Side-chain swaps in a minibinder against dCTP deaminase

The target was deoxycytidine triphosphate deaminase (dUMP-forming): MILSAQSIRVRGIFSPFNDRTVAYGMTFGLGPAGYDVRIAETLTLASGQAALASTIEHFDMPDDLLGHVADKSTWARRFLAVQNTIIEPGWKGFLTLELSNHGGEAIEIIAGMPIAQIILHQLDQPTERPYAGKYQDQRRGAVPAILENAQVDLEDLLAAGGVR

The starting minibinder was: QSRPVILDAVGKFLSKIQSPEQIERLLKMTGMSREELYEENLEFAKELVEDEELARATFERNGIEGFEENMEDIRKALQ

Co-folded model of the target and the binder:
Amino acid sequence: MILSAQSIRVRGIFSPFNDRTVAYGMTFGLGPAGYDVRIAETLTLASGQAALASTIEHFDMPDDLLGHVADKSTWARRFLAVQNTIIEPGWKGFLTLELSNHGGEAIEIIAGMPIAQIILHQLDQPTERPYAGKYQDQRRGAVPAILENAQVDLEDLLAAGGVR
Amino acid sequence: QSRPVILDAVGKFLSKIQSPEQIERLLKMTGMSREELYEENLEFAKELVEDEELARATFERNGIEGFEENMEDIRKALQ
Repeated sequence: MILSAQSIRVRGIFSPFNDRTVAYGMTFGLGPAGYDVRIAETLTLASGQAALASTIEHFDMPDDLLGHVADKSTWARRFLAVQNTIIEPGWKGFLTLELSNHGGEAIEIIAGMPIAQIILHQLDQPTERPYAGKYQDQRRGAVPAILENAQVDLEDLLAAGGVR
Repeated sequence: QSRPVILDAVGKFLSKIQSPEQIERLLKMTGMSREELYEENLEFAKELVEDEELARATFERNGIEGFEENMEDIRKALQ
């Protein structure tokens, strides 16, 4: 089951929490059956460029809900894609977003813009296996994949490889 | 403060995040006037004034220097 607005409101998942409003011509905060989150970074994505970003909101995922990242139509119509990743039950932290510009023109994004929506799925029962991985309590800012002996962010990797 | 003074302060803050060229592209992309963009950013600026932890994280995350000066300018403009 997908959580409705009133169910999301009482769960204490998102901090700060905003009722439904509009920013930059896009819905932001609590929607009918999801929650629109905002980007924490100002960035320009050139045509074909991918980048990591993060949410302003902190997530406190309970053991009985799974989160799903979904695109906002306004950005999708400009060919900005967000990876539709899973947000595990029991995870806490600031979410890393993976953005890609599939269009022919650069995309300008500023901190505070609505960027993605979160759909919350009710599990059939609370999981006995809540998230306990290395991204638990993820701090503000995007976190690249953790390599054993290197600290490499996605921008450095993309620049070194000549990826678009 | 009067509306033009408030929007000028917000415009100065936004210019520290993006170059004038980036702002012009954003206006073209969204179809907003400069004043509309600044009004939208004003609501975010008010949030930063009320939440110092968020404000510091925003400056740190985006590499913006002069936190105390910028926040003081915004506070004065909003009074």

All structures here were computed, and every verdict on binding came from a predicted interface, not a measurement.

The first variant, L37K/R61K, was predicted to bind far more weakly than its parent, the starting design. Binder Leu37 in helix 3 had rested against target Tyr24, while Arg61 in helix 4 had formed a salt bridge with target Glu41 and touched Gly141. Lysine added charge at the first site and reduced hydrogen-bonding capacity at the second. The variant could not be placed reliably, and either swap may have been responsible.

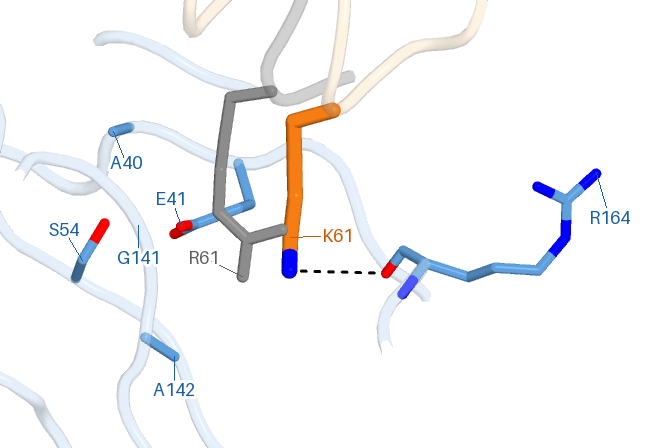
R61K near target Ala40, Glu41 and Gly141, with the old side chain gray, the new one orange and target residues blue. In every panel, a dashed line is a polar contact in that particular model; the description keeps to bonds found in a majority of the models.

Q22H/L26R, in helix 2, was strongly disfavored by the calculation. Binder Gln22 had hydrogen-bonded to target Thr44, and Leu26 had nestled against target Glu108, Ile110 and Met113. No dependable complex emerged. Arginine may have suited that largely nonpolar patch poorly, though histidine could also have contributed.

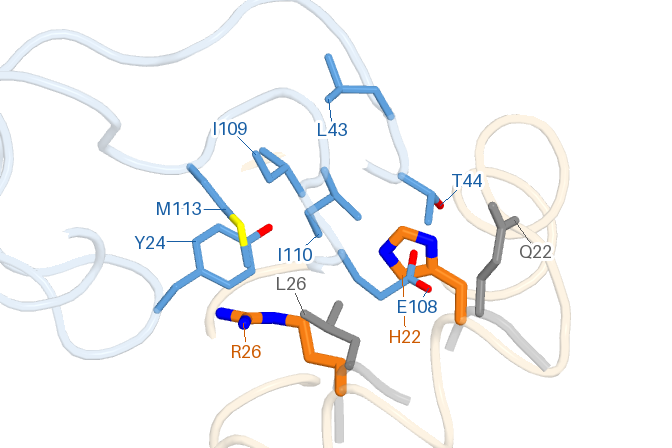
Q22H/L26R laid onto the parent's pose, near target Thr44, Glu108, Ile110 and Met113.

D73E, in helix 5, was predicted to boost binding. The swap lengthened the side chain while keeping its negative charge. Neither residue made steady contact with the target, so contacts did not explain the gain. This variant became the parent.

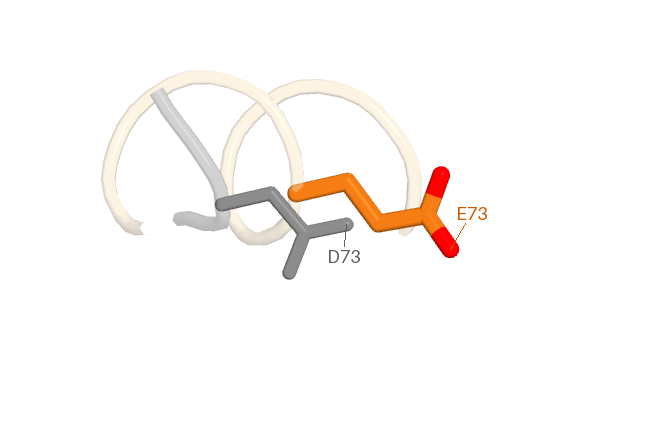
D73E, with no target residue close enough to draw.

E40Q, in helix 3, was expected to hurt. Binder Glu40 had lain against target Ala23 and Tyr24, hydrogen-bonding to the Tyr24 backbone. Glutamine kept that bond and added one to the target's Gly25 backbone, but leaned on Val22 instead. Binder Asn62 also gained a bond to target Thr42 and lost contact with Glu41. The extra hydrogen bonds apparently did not compensate for the altered packing or lost charge.

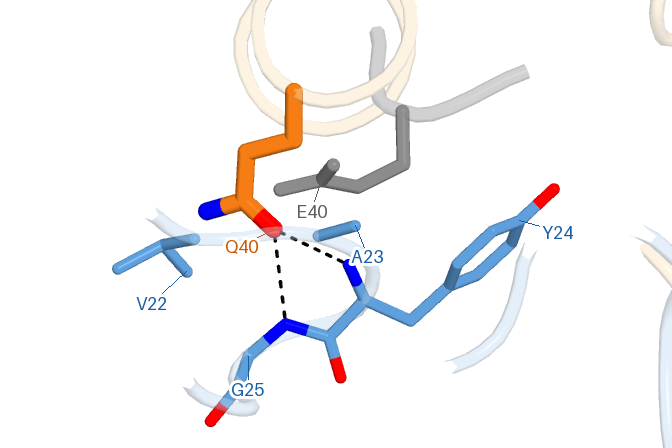
E40Q beside target Val22, Ala23, Tyr24 and Gly25.

M29V/R61D was predicted to diminish binding sharply. Binder Met29 in helix 2 had reached target Trp75 and Arg78, and Arg61 had paired with target Glu41. The new arrangement was uncertain, but valine may have been too short, and aspartate may have been repelled by Glu41.

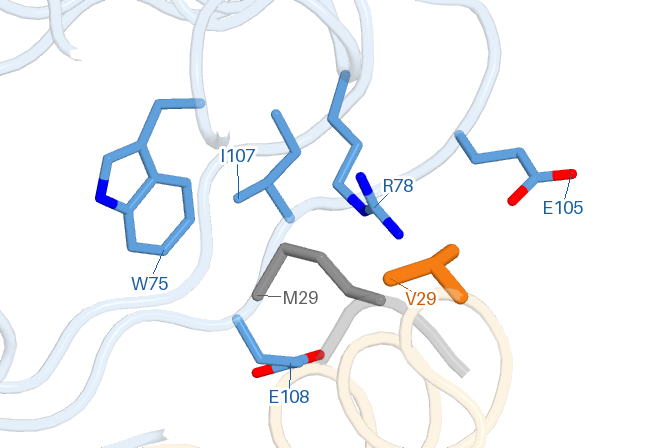
M29V laid onto the parent's pose, near target Trp75, Arg78 and Ile107.

E40Q/A57E was predicted to be very harmful, and its position on the target was unresolved. Since E40Q alone had cost less, the further drop pointed to A57E in helix 4. Binder Ala57 had sat against target Arg140, where there may have been too little room for glutamate despite its complementary charge.

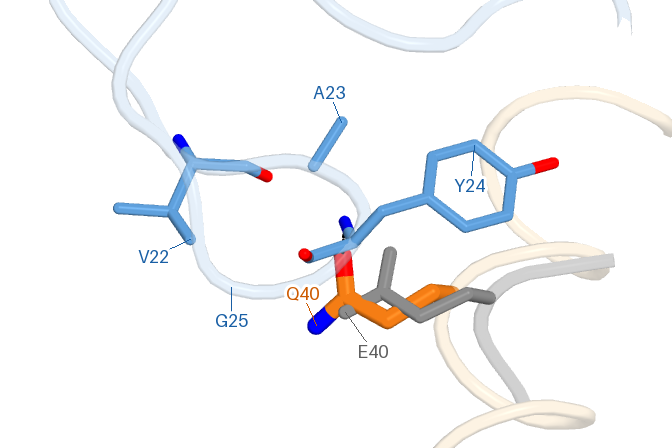
The E40Q swap of this pair, near target Val22, Ala23 and Tyr24.

With K28P/N41H, the binder was expected to bind much more weakly. In the parent, Lys28 in helix 2 had formed a salt bridge with target Glu105, and Asn41 in helix 3 had hydrogen-bonded to target Tyr24. Proline tends to disrupt helices, and histidine changes hydrogen-bond geometry, but without a trustworthy structure both explanations remained tentative.

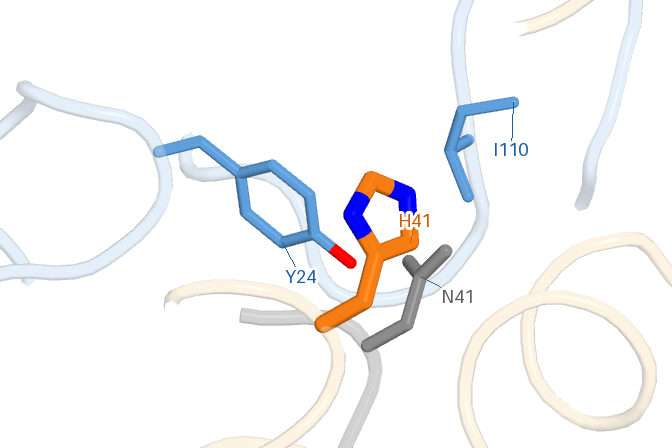
N41H beside target Tyr24 and Ile110.

L37M/E53S was disfavored by the calculation. Binder Met37 preserved leucine's contact with target Tyr24, and Ser53 in helix 4 hydrogen-bonded to target Arg140, which glutamate had only grazed. However, binder Asn62 lost its bonds to the backbone of target Ala40 and Thr42 and its contact with Glu41. Those losses may have outweighed the local gain.

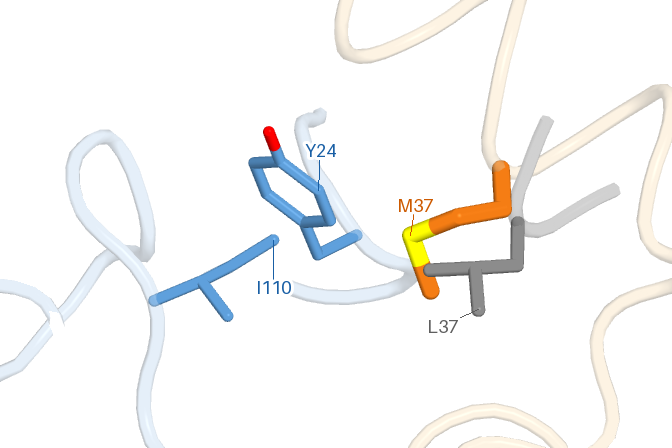
L37M beside target Tyr24 and Ile110.

F44M, in helix 3, was predicted to diminish binding greatly. The ring of binder Phe44 had covered target Ile56, Ala111 and Gly112, whereas methionine met only Gly112. Elsewhere, binder Gln18 gained contact with target Thr42, and Asn62 lost contact with target Glu41. A slender, flexible chain probably could not fill the space as the broad ring had.

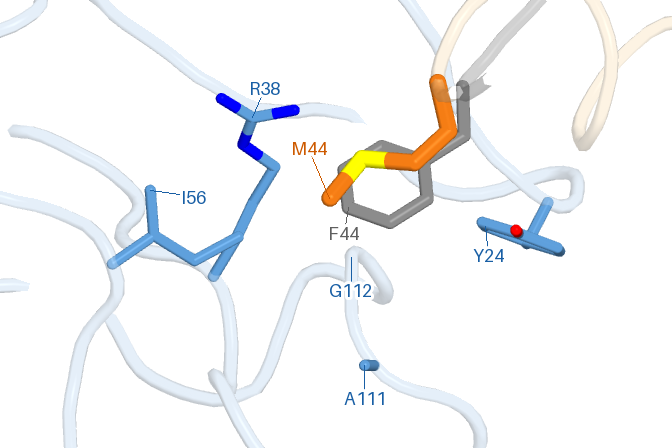
F44M among target Ile56, Ala111 and Gly112.

M29L was predicted to be harmful. Leucine stayed against target Arg78 and made a backbone hydrogen bond with it, but lost methionine's contact with target Trp75. Hydrophobicity alone seemed insufficient here, and methionine's longer, unbranched reach probably mattered.

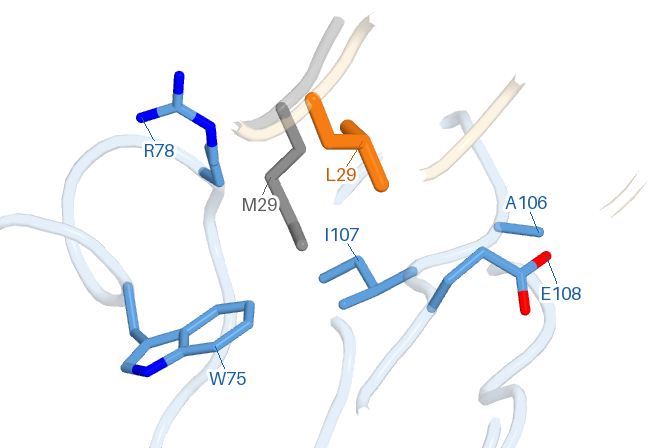
M29L near target Trp75, Arg78 and Ile107.

For E47D/N62L, the prediction was far weaker binding, with no well-defined complex. Binder Glu47 in helix 3 had formed a salt bridge with target Arg38, which the shorter aspartate might struggle to reach. Binder Asn62 in helix 4 had bonded to the backbone of target Ala40 and Thr42, something a leucine side chain cannot do.

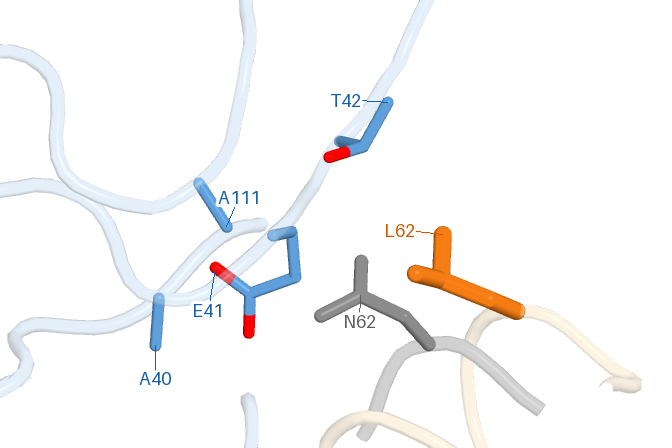
N62L beside target Ala40, Glu41 and Thr42.

L14K/E47S was expected to hurt. In helix 1, the parent's Leu14 had no steady partner, while lysine touched target Ile110 and hydrogen-bonded to Tyr24 and the Ala111 backbone. Binder Arg61 also gained contacts with target Ala40 and Thr55. Yet Ser47 gave up the salt bridge to target Arg38, and binder Gln22 and Phe44 lost their links to target Thr44 and Ile56, respectively. The new contacts were apparently worth less than the old.

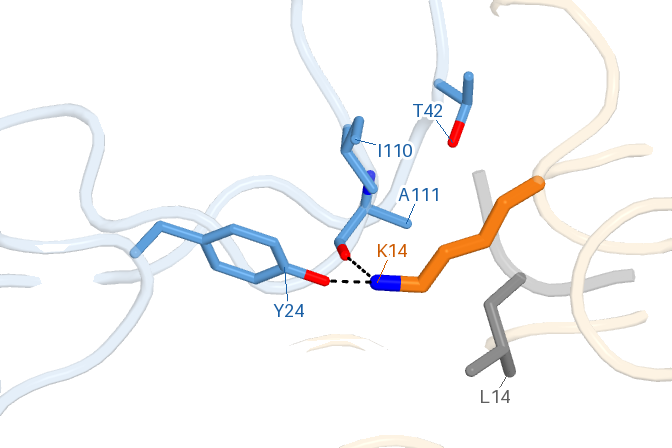
L14K near target Tyr24, Ile110 and Ala111, with the parent laid onto the new pose.

R25V/E47Q was heavily disfavored by the calculation, which could not settle on a placement. Binder Arg25 in helix 2 had paired with target Glu108 and touched Ala106, while Glu47 had paired with target Arg38. Both swaps removed a salt-bridging charge, plausibly explaining the drop, though their shares could not be separated.

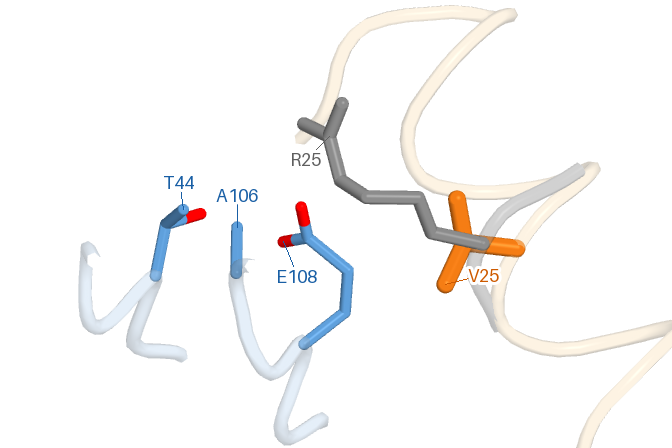
R25V near target Thr44, Ala106 and Glu108.

M29R/F44I was predicted to bind far more weakly, and its geometry remained uncertain. Arginine brought positive charge to where binder Met29 had met target Trp75 and Arg78, inviting repulsion. Isoleucine removed the ring that had spanned target Ile56, Ala111 and Gly112. Either could have spoiled the fit.

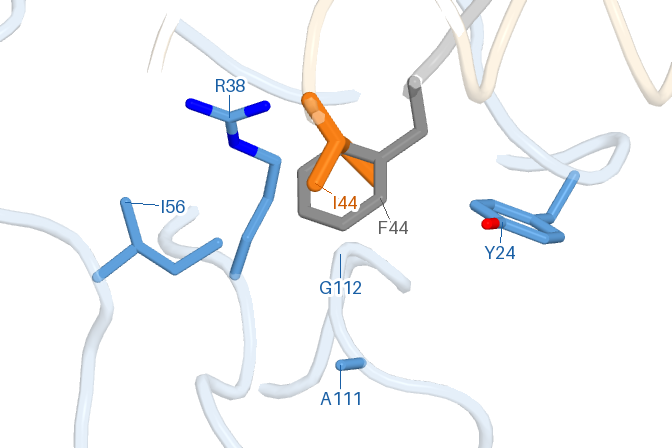
F44I among target Ile56, Ala111 and Gly112.

L54K, in helix 4, was expected to hurt severely. Binder Leu54 had made a hydrophobic contact with target Ile56, and lysine yielded no convincing complex. Losing that nonpolar match was a likely cause.

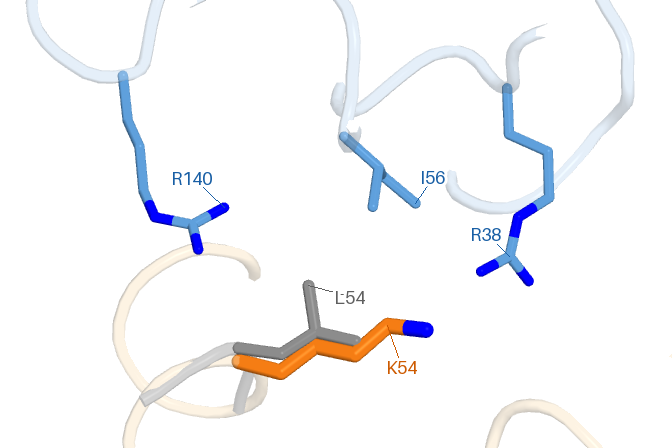
L54K laid onto the parent's pose, near target Arg38, Ile56 and Arg140.

R25H was predicted to diminish binding steeply. Histidine still touched target Glu108 and hydrogen-bonded to the Ala106 backbone, but arginine's salt bridge was gone. Binder Leu26 also lost contact with Glu108, while binder Leu54 gained one with target Arg140. The shorter, mostly neutral histidine seemed a poor substitute for a long, positive side chain.

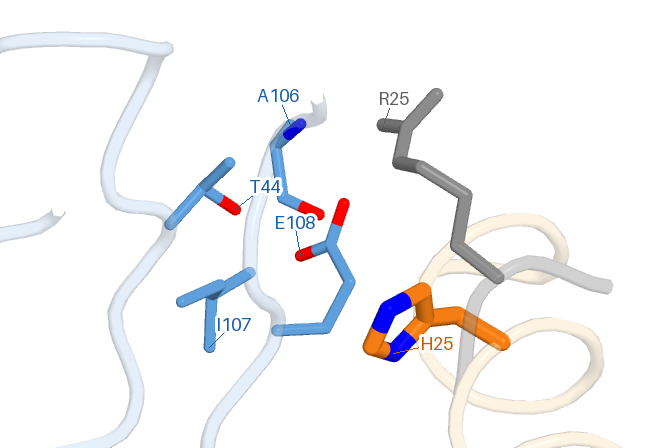
R25H beside target Ala106, Ile107 and Glu108.

L54Q was strongly disfavored by the calculation. Glutamine lay against target Arg140 instead of Ile56, and the binder shifted on the target. Together with L54K, this suggested that the position needed a nonpolar side chain, since even an uncharged polar one fared badly.

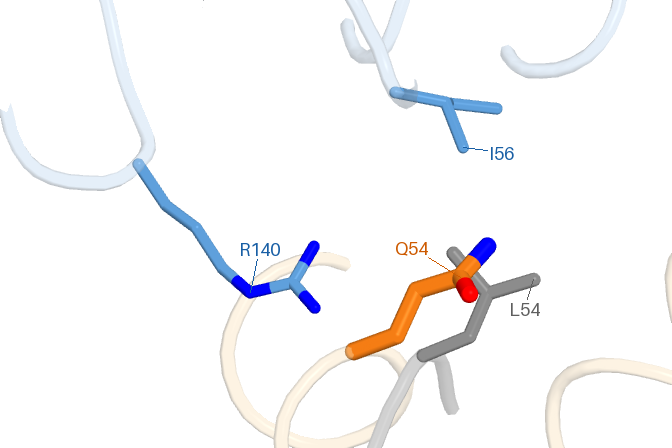
L54Q near target Ile56 and Arg140.

A45L/N70R was predicted to bind much more tightly and was kept. Neither binder position, in helices 3 and 5 respectively, contacted the target steadily before or after. Elsewhere, hydrogen bonds appeared between binder Gln18 and target Glu108 and between binder Asn62 and target Thr42. The larger leucine or the helix-friendly arginine may have steadied the binder's fold, but neither was tested alone.

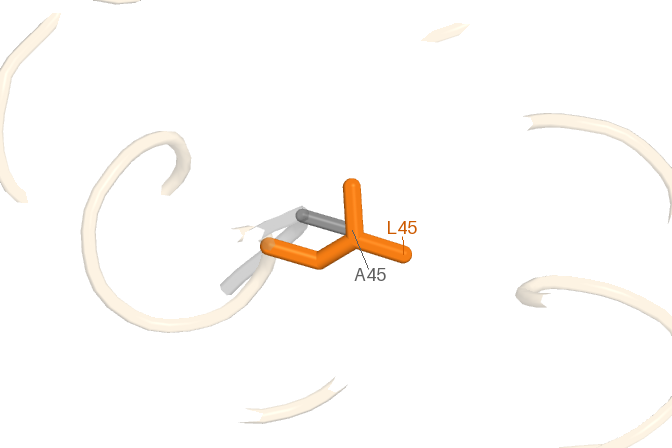
A45L, with no target residue close enough to draw.

The best design overall carried A45L/N70R/D73E and was predicted to bind far more tightly than the start: QSRPVILDAVGKFLSKIQSPEQIERLLKMTGMSREELYEENLEFLKELVEDEELARATFERNGIEGFEERMEEIRKALQ

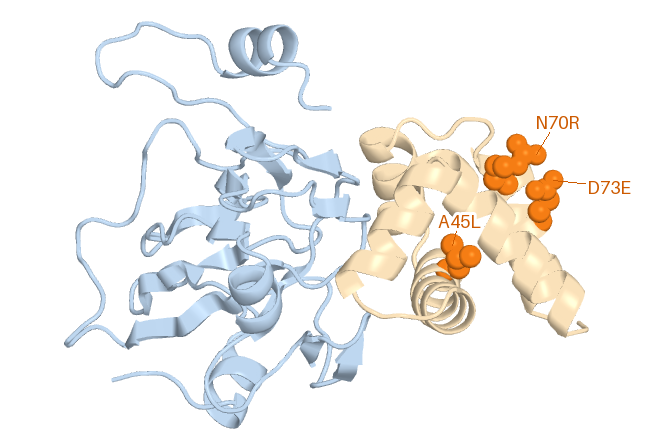
The final complex, with the target pale blue, the binder pale orange and the A45L/N70R/D73E side chains as orange spheres.

Against this target, the predictions favored closely fitted nonpolar side chains on the binder: an aromatic Phe44 over target Ile56, Ala111 and Gly112, a hydrophobic Leu54 beside target Ile56, and a long Met29 reaching target Trp75 and Arg78. They also favored a positive Arg25 for target Glu108, glutamate at binder position 40 beside target Ala23 and Tyr24, and a small Ala57 against target Arg140.

Paired swaps gave less direct support for keeping the binder's nonpolar Leu26 and Leu37, its hydrogen-bonding Gln22, Asn41 and Asn62, and the salt bridges from Glu47 and Arg61 to target Arg38 and Glu41, respectively. The calculations disfavored making hydrophobic contacts polar, removing paired charges and trading packing for extra hydrogen bonds. They favored leaving the contact residues intact, and every predicted gain came from swaps outside the interface.